The target is a TrmB family transcriptional regulator from Halanaeroarchaeum.

Target sequence: MEPSIRTFGYPPMSPGQLLEKVFDLSGEEERLYEWMLTQEEPIIPDDVVEFLGCSSSSAYRYIDTLENRGLIVEKAVYRSKQLRSGYVATPPEEVSDALEDWIDRRYELCQEAIENRTFANEIECNAD

Starting minibinder sequence: SPEVAEVRRRSREVAANIAGTSNRELMSLADALYRAAKRANRLYFDALRRGASPEEIQRRLDDLIEAMQLLQNYVDLLEDYNRRAAQ

Backbone model:
Amino acid sequence: MEPSIRTFGYPPMSPGQLLEKVFDLSGEEERLYEWMLTQEEPIIPDDVVEFLGCSSSSAYRYIDTLENRGLIVEKAVYRSKQLRSGYVATPPEEVSDALEDWIDRRYELCQEAIENRTFANEIECNAD
Amino acid sequence: SPEVAEVRRRSREVAANIAGTSNRELMSLADALYRAAKRANRLYFDALRRGASPEEIQRRLDDLIEAMQLLQNYVDLLEDYNRRAAQ
Repeated sequence: MEPSIRTFGYPPMSPGQLLEKVFDLSGEEERLYEWMLTQEEPIIPDDVVEFLGCSSSSAYRYIDTLENRGLIVEKAVYRSKQLRSGYVATPPEEVSDALEDWIDRRYELCQEAIENRTFANEIECNAD
Repeated sequence: SPEVAEVRRRSREVAANIAGTSNRELMSLADALYRAAKRANRLYFDALRRGASPEEIQRRLDDLIEAMQLLQNYVDLLEDYNRRAAQ
């Protein structure tokens, strides 16, 4: 499964939403993202068909999933003298940074929960 | 990874006896889970950038997934304990 990240400016996802999105990618979608990281030019759905050996409808579906998760973004590209909607992989640094923010927030939640345990005990003792 | 395996083991021990675990020990595990997740994230994306072998990339991804799951599970454990103690 691949991490799922939205593009720059995306509000933080809830813990449940992030975990669900991170672990729902198929093996094909994960392979597609990794392959796109190696491509110098934006790719189009035809390129996905060739790379994965899938149907055109599957290629569009995989692209939609990666884009919705923020792992790829649309970028215009010329193919066969036509301007097409292409896609590029979100830089790994941006994805990694978003996951670091998620991890940082969980650490803060641990700290808060542990502090609340101590505070709750002190209040109960003093509530007489 | 040995680091992920260790925090997995410690997480099970705390889950089995959270009431008997001191806040210092709870915080020590939080620190270890945090470091394991941060390291796993760095190693996975570094492997992607290097174009590491498919076997290494998969291993790093598996560690990252588990480290994040363990950390979230720990948040849930601590919060559930506090809710039950408040009843």

Every structure and binding effect described here is computed rather than measured.

## Step 1: P2A and E6D

Binder residues P2 and E6 sit in helix 1, with no steady hold on the target. After P2A and E6D, the binder is predicted to show about the same affinity as the baseline, here the starting design. Neither replacement engages the target, and the baseline stays.

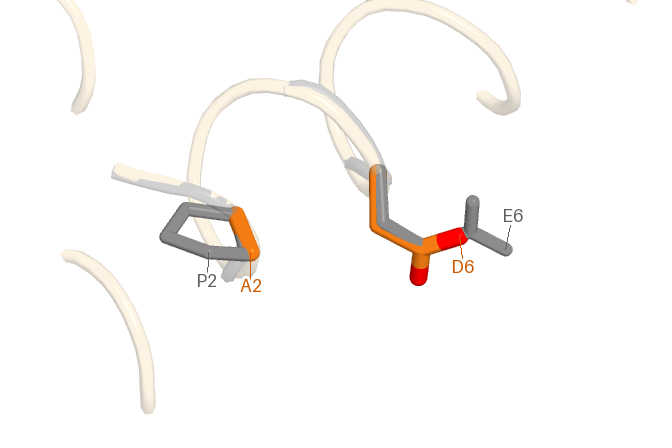
P2A and E6D, with the old binder overlaid on the new pose; old side chains are gray, new ones orange and target residues blue, though none is near enough to appear here. Each close-up shows one of several predicted models, with close polar atoms joined by dashes; a bond that most other predictions lack is treated as absent in the text.

## Step 2: A37S and Y44N

In binder helix 2, A37 rests against target I103, while Y44 has no consistent partner. Compared with the baseline, the binder carrying A37S and Y44N shows essentially no change in predicted affinity. Serine, also small, preserves the I103 contact. Neither mutation is kept.

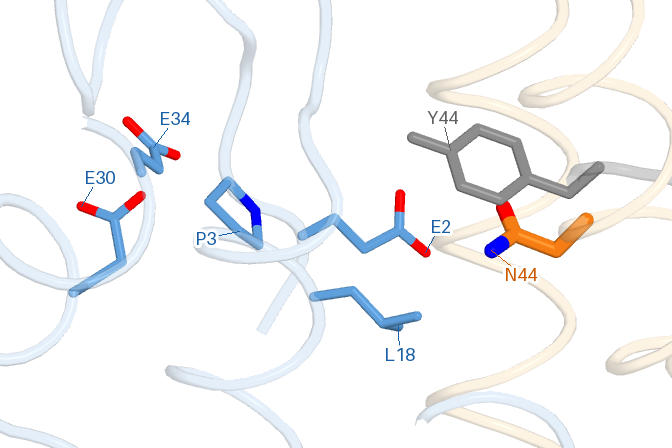
Y44N, with target residues including L18, E30 and E34.

## Step 3: N41E and E79L

Binder N41 hydrogen-bonds to target S96 and touches L99; E79, in helix 3, grazes target L109 and A113. With N41E and E79L, modelled target engagement is comparable to the baseline, which stands. E41 keeps L99 but loses the S96 bonds and approaches the like-charged target E100, while L79 only brushes A113. The contacts do not explain why this is tolerated.

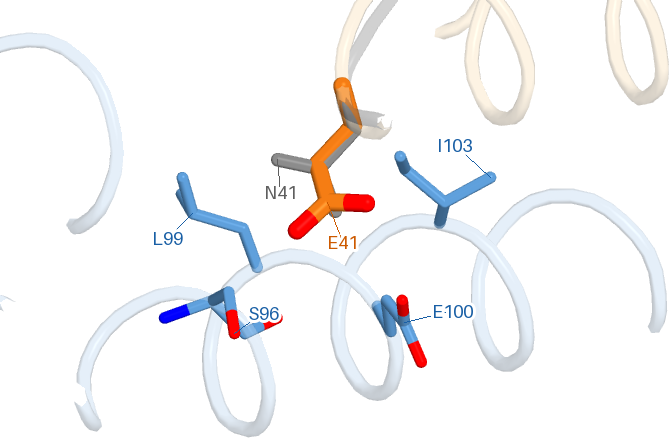
N41E overlaid near target S96, L99, E100 and I103.

## Step 4: Q58H and L61F

Neither Q58 nor L61, in binder helix 3, contacts the target steadily. After Q58H and L61F, the binder is expected to gain affinity, and it becomes the baseline. H58 hydrogen-bonds to target E30, and F61 lies against the same residue. Binder Y44 gains a hydrogen bond to target E34, while binder I57 and M68 meet target E34 and F23, respectively. Together, the two rings appear to extend the interface onto another patch.

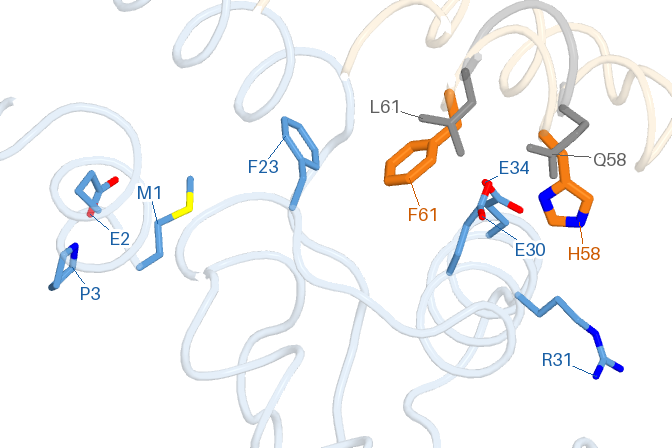
Q58H and L61F, with target residues including F23, E30 and E34.

## Step 5: L26A and F45N

In binder helix 2, L26 touches target I114 and R117, and F45 covers target P92, V95, S96 and L99. Against the baseline, L26A with F45N shows a predicted loss of affinity and is dropped. A26 reaches only I114, and N45 only S96, with a hydrogen bond. The binder shifts, probably because less nonpolar bulk holds it in place.

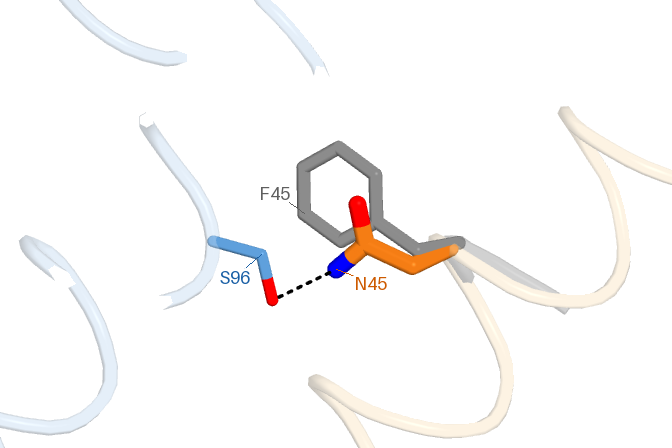
F45N overlaid beside target S96.

## Step 6: T21I and V75K

Binder loop residue T21 makes a backbone hydrogen bond to target R117, and V75 in helix 3 contacts target R106 and L109. The computed effect of T21I and V75K is improved engagement, so both enter the baseline. I21 keeps the backbone bond, and K75 adds target C110, which binder A30 releases. Lysine's long hydrocarbon stem may suit this surface, though neither mutation is tested alone.

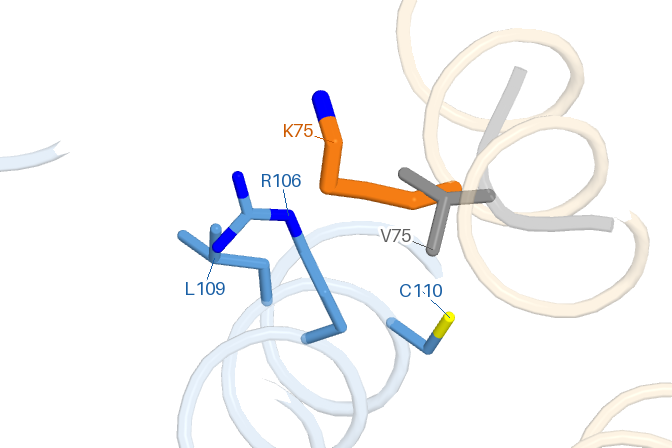
V75K with target R106, L109 and C110.

## Step 7: F61L and M68L

Binder F61 leans on target E30, and M68, also in helix 3, sits among target F23, L99, W102 and I103. After F61L and M68L, predicted affinity falls below the baseline, which is retained. L61 has no steady contact, and the bond from binder Y44 to target E34 disappears. L68 touches target L18, W102 and I103. Removing the ring plausibly loosens the patch around E30.

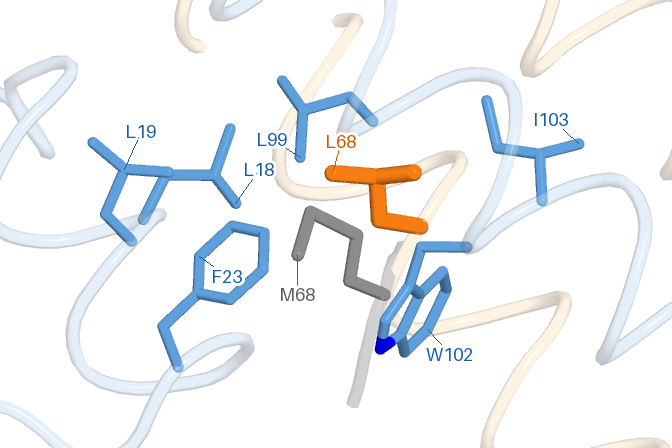
M68L, with target residues including L18, F23, W102 and I103.

## Step 8: I65M and M68L

Binder I65 touches target F23, beside the hydrophobic cluster around binder M68. In comparison to the baseline, the binder carrying I65M and M68L gains predicted affinity, and both are carried forward. M65 and L68 share F23, L68 retains target W102 and I103, and binder H58 now also presses against target E30. Since M68L appears in both a loss and a gain, its accompanying mutation probably makes the difference.

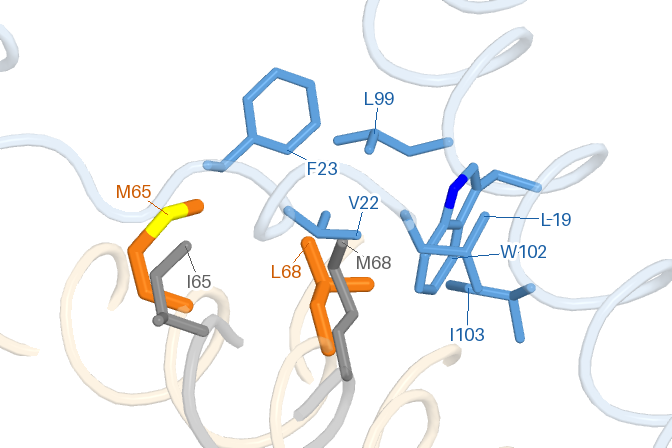
I65M and M68L, with target residues including F23, W102 and I103.

## Step 9: A19T and F45R

Binder loop residue A19 has a backbone hydrogen bond to target R117, while F45 spans target P92, V95, S96 and L99. Under A19T and F45R, modelled engagement is greatly reduced, and the baseline stays. T19 merely grazes R117, R45 holds only S96, and the binder moves, losing its bonds to target E30 and E34. Like asparagine, arginine seems a poor substitute on this largely nonpolar patch.

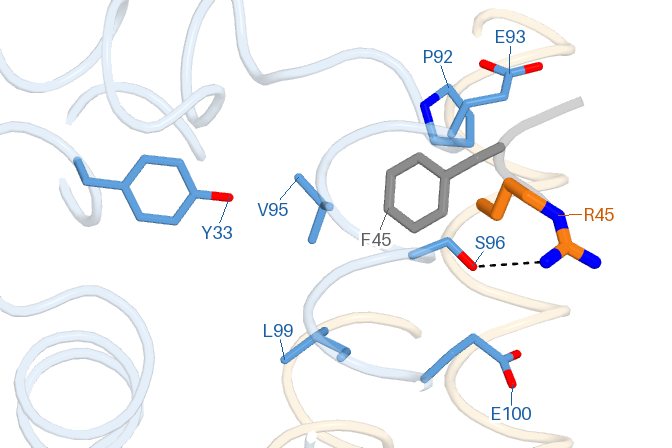
F45R, with target residues including P92, V95, S96 and L99.

## Step 10: S22R and Q69M

Binder S22, in the loop, skims target R117, and Q69 in helix 3 skims target K21. After S22R and Q69M, expected affinity is roughly level with the baseline, so neither is adopted. R22 still only brushes R117, and M69 brushes target V22, suggesting that both positions are peripheral.

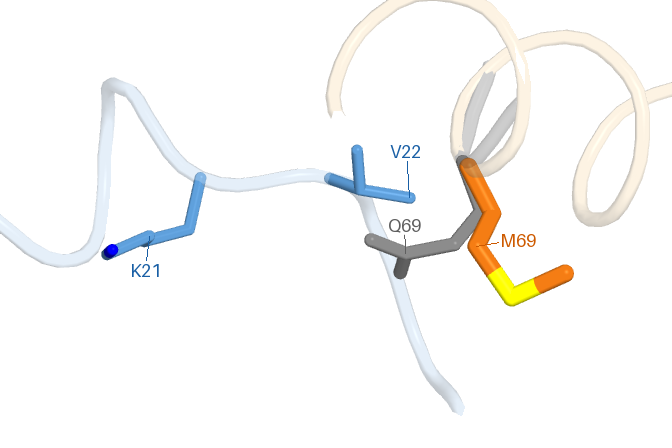
Q69M with target K21 and V22.

## Step 11: K38I and Y44L

In helix 2, binder K38 lies along target E100 and I103 and forms a salt bridge with D104; binder Y44 hydrogen-bonds to target E34. Relative to the baseline, K38I with Y44L shows a large predicted loss of affinity and is discarded. I38 keeps the packing but cannot pair with D104, L44 disengages, and binder H58 switches from target E30 to E34. These acidic sites probably need polar partners.

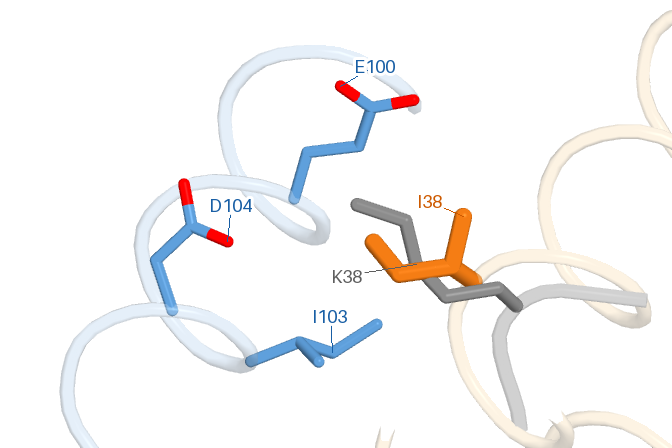
K38I with target E100, I103 and D104.

## Step 12: N41H and F61N

Binder N41 bonds to target S96 and touches L99, while F61 rests on target L25 and E30. The predicted effect of N41H and F61N is far weaker engagement than the baseline, and neither is kept. H41 preserves the S96 bonds, but N61 loses contact and the binder repositions. This fits a need for the ring at 61, although the bulkier H41 may contribute.

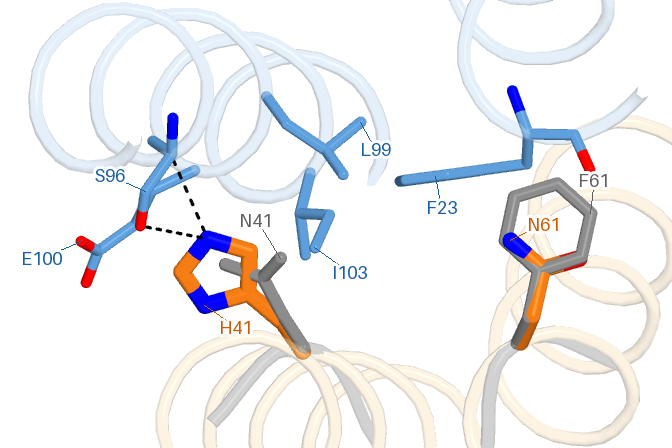
N41H and F61N overlaid, with target F23, S96, L99, E100 and I103.

## Step 13: L68Y and Q69I

Binder L68 nestles against target F23, W102 and I103, and Q69 hardly reaches target K21. After L68Y and Q69I, the binder is predicted to lose affinity, leaving the baseline unchanged. Y68 adds target L19, V22 and L99 but gives up I103, and I69 has no steady partner. Despite its wider reach, tyrosine may be too large or polar here.

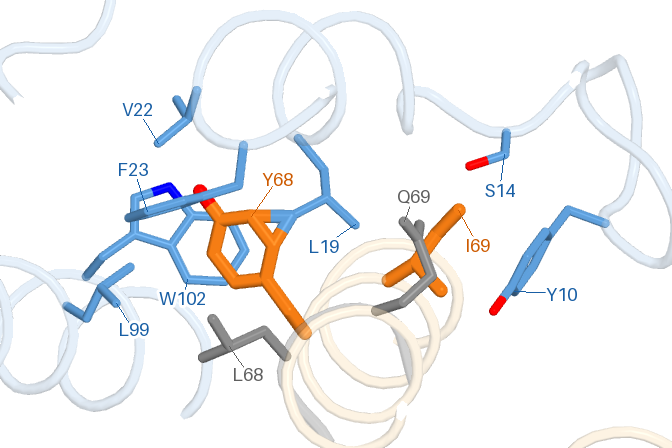
L68Y and Q69I, with target residues including L19, V22, F23 and W102.

## Step 14: I21Q and L71T

Binder I21 makes a backbone bond to target R117, and L71 in helix 3 contacts target I103 and R106. Compared with the baseline, I21Q with L71T shows little change in computed affinity and is not retained. Q21 keeps the bond, which apparently tolerates different side chains, and T71 trades I103 for target W102.

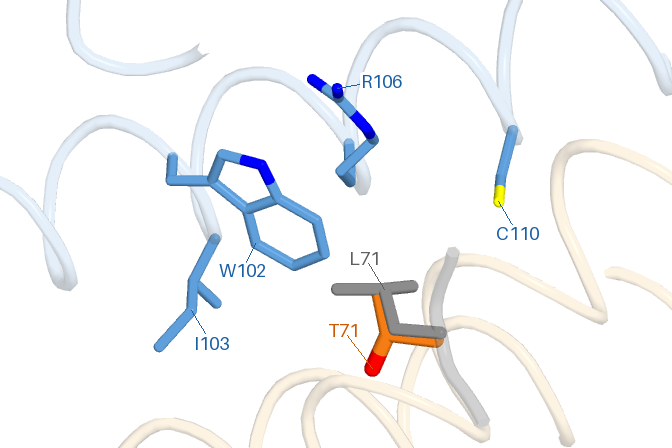
L71T with target W102, I103, R106 and C110.

## Step 15: A37V and H58Y

Binder A37 touches target I103, and H58 both contacts and hydrogen-bonds to target E30. With A37V and H58Y, modelled engagement drops far below the baseline, which stands. V37 still meets I103, but Y58 moves to target M13, the binder shifts, and its Y44 loses target E34. Tyrosine may not fit histidine's bonding geometry, or valine's branch may displace helix 2.

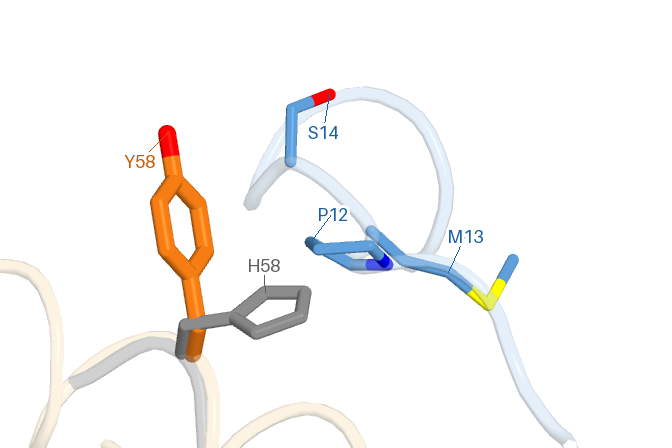
H58Y overlaid near target P12, M13 and S14.

## Step 16: A19W and Y44I

Binder A19 has its backbone bond to target R117, and Y44 bonds to target E34. After A19W and Y44I, a large loss of affinity is expected, and the baseline is kept. Both bonds vanish, and binder H58 releases target E30. Replacing Y44 is tolerated in step 2, before it engages E34, so its value probably depends on that bond having formed.

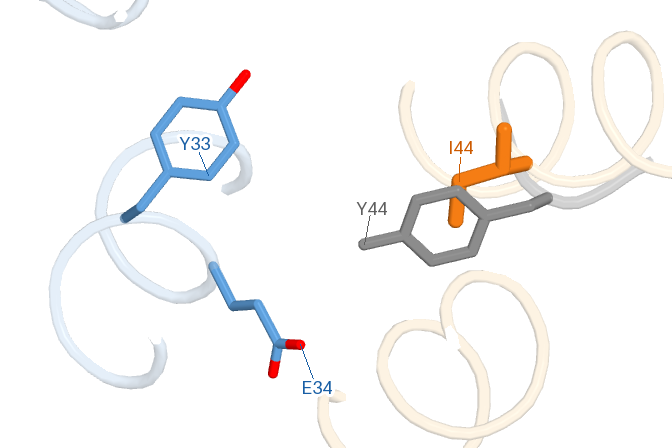
Y44I with target Y33 and E34.

## Step 17: Y34K and H58E

Binder Y34, in helix 2, lies against target I103, D104 and Y107 and hydrogen-bonds to D104; binder H58 holds target E30. In comparison to the baseline, Y34K with H58E loses predicted affinity and is set aside. K34 loses D104 despite their opposite charges, and E58 scarcely meets E30, plausibly because the two acids repel.

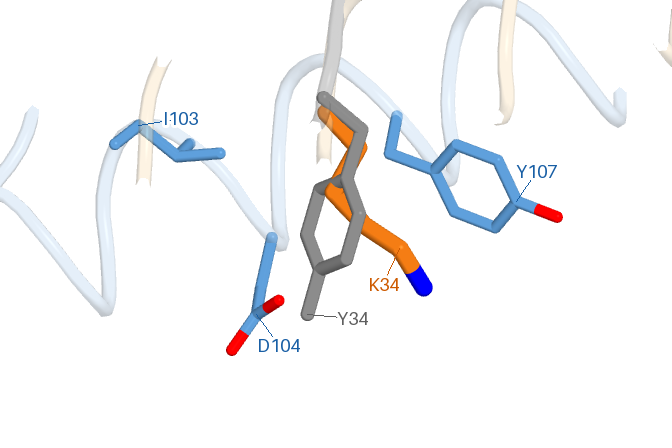
Y34K with target I103, D104 and Y107.

## The final design

The best design is the baseline from step 8, carrying T21I, Q58H, L61F, I65M, M68L and V75K. It is predicted to bind far better than the start.

Final sequence: SPEVAEVRRRSREVAANIAGISNRELMSLADALYRAAKRANRLYFDALRRGASPEEIHRRFDDLMEALQLLQNYKDLLEDYNRRAAQ

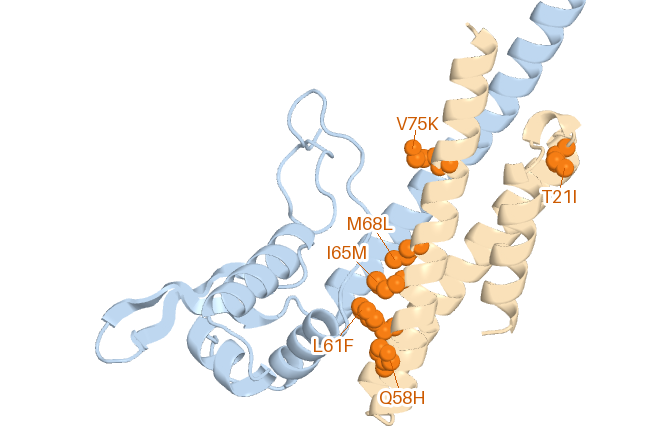
The final complex, with the target pale blue, the binder pale orange and side chains that differ from the start as orange spheres.

## What this target wants

Because mutations come in pairs, preferences at single positions are inferences. Along target P92 to T118, the predictions favor nonpolar packing from binder L26 and F45, with Y34 and K38 supplying a hydrogen bond and a salt bridge to target D104. The binder loop holds target R117 through backbone bonds, with small alanine favored at 19 and more freedom at 21. Lysine suits binder position 75.

They also favor reaching the second patch: binder H58 and Y44 as hydrogen-bond donors to target E30 and E34, an aromatic ring at binder 61, and flexible nonpolar side chains at 65 and 68 against target F23.

The predictions disfavor polar residues at binder position 45, smaller ones at 61, tyrosine at 58 or 68, an acid at 58, and aliphatic replacements for K38 or an engaged Y44.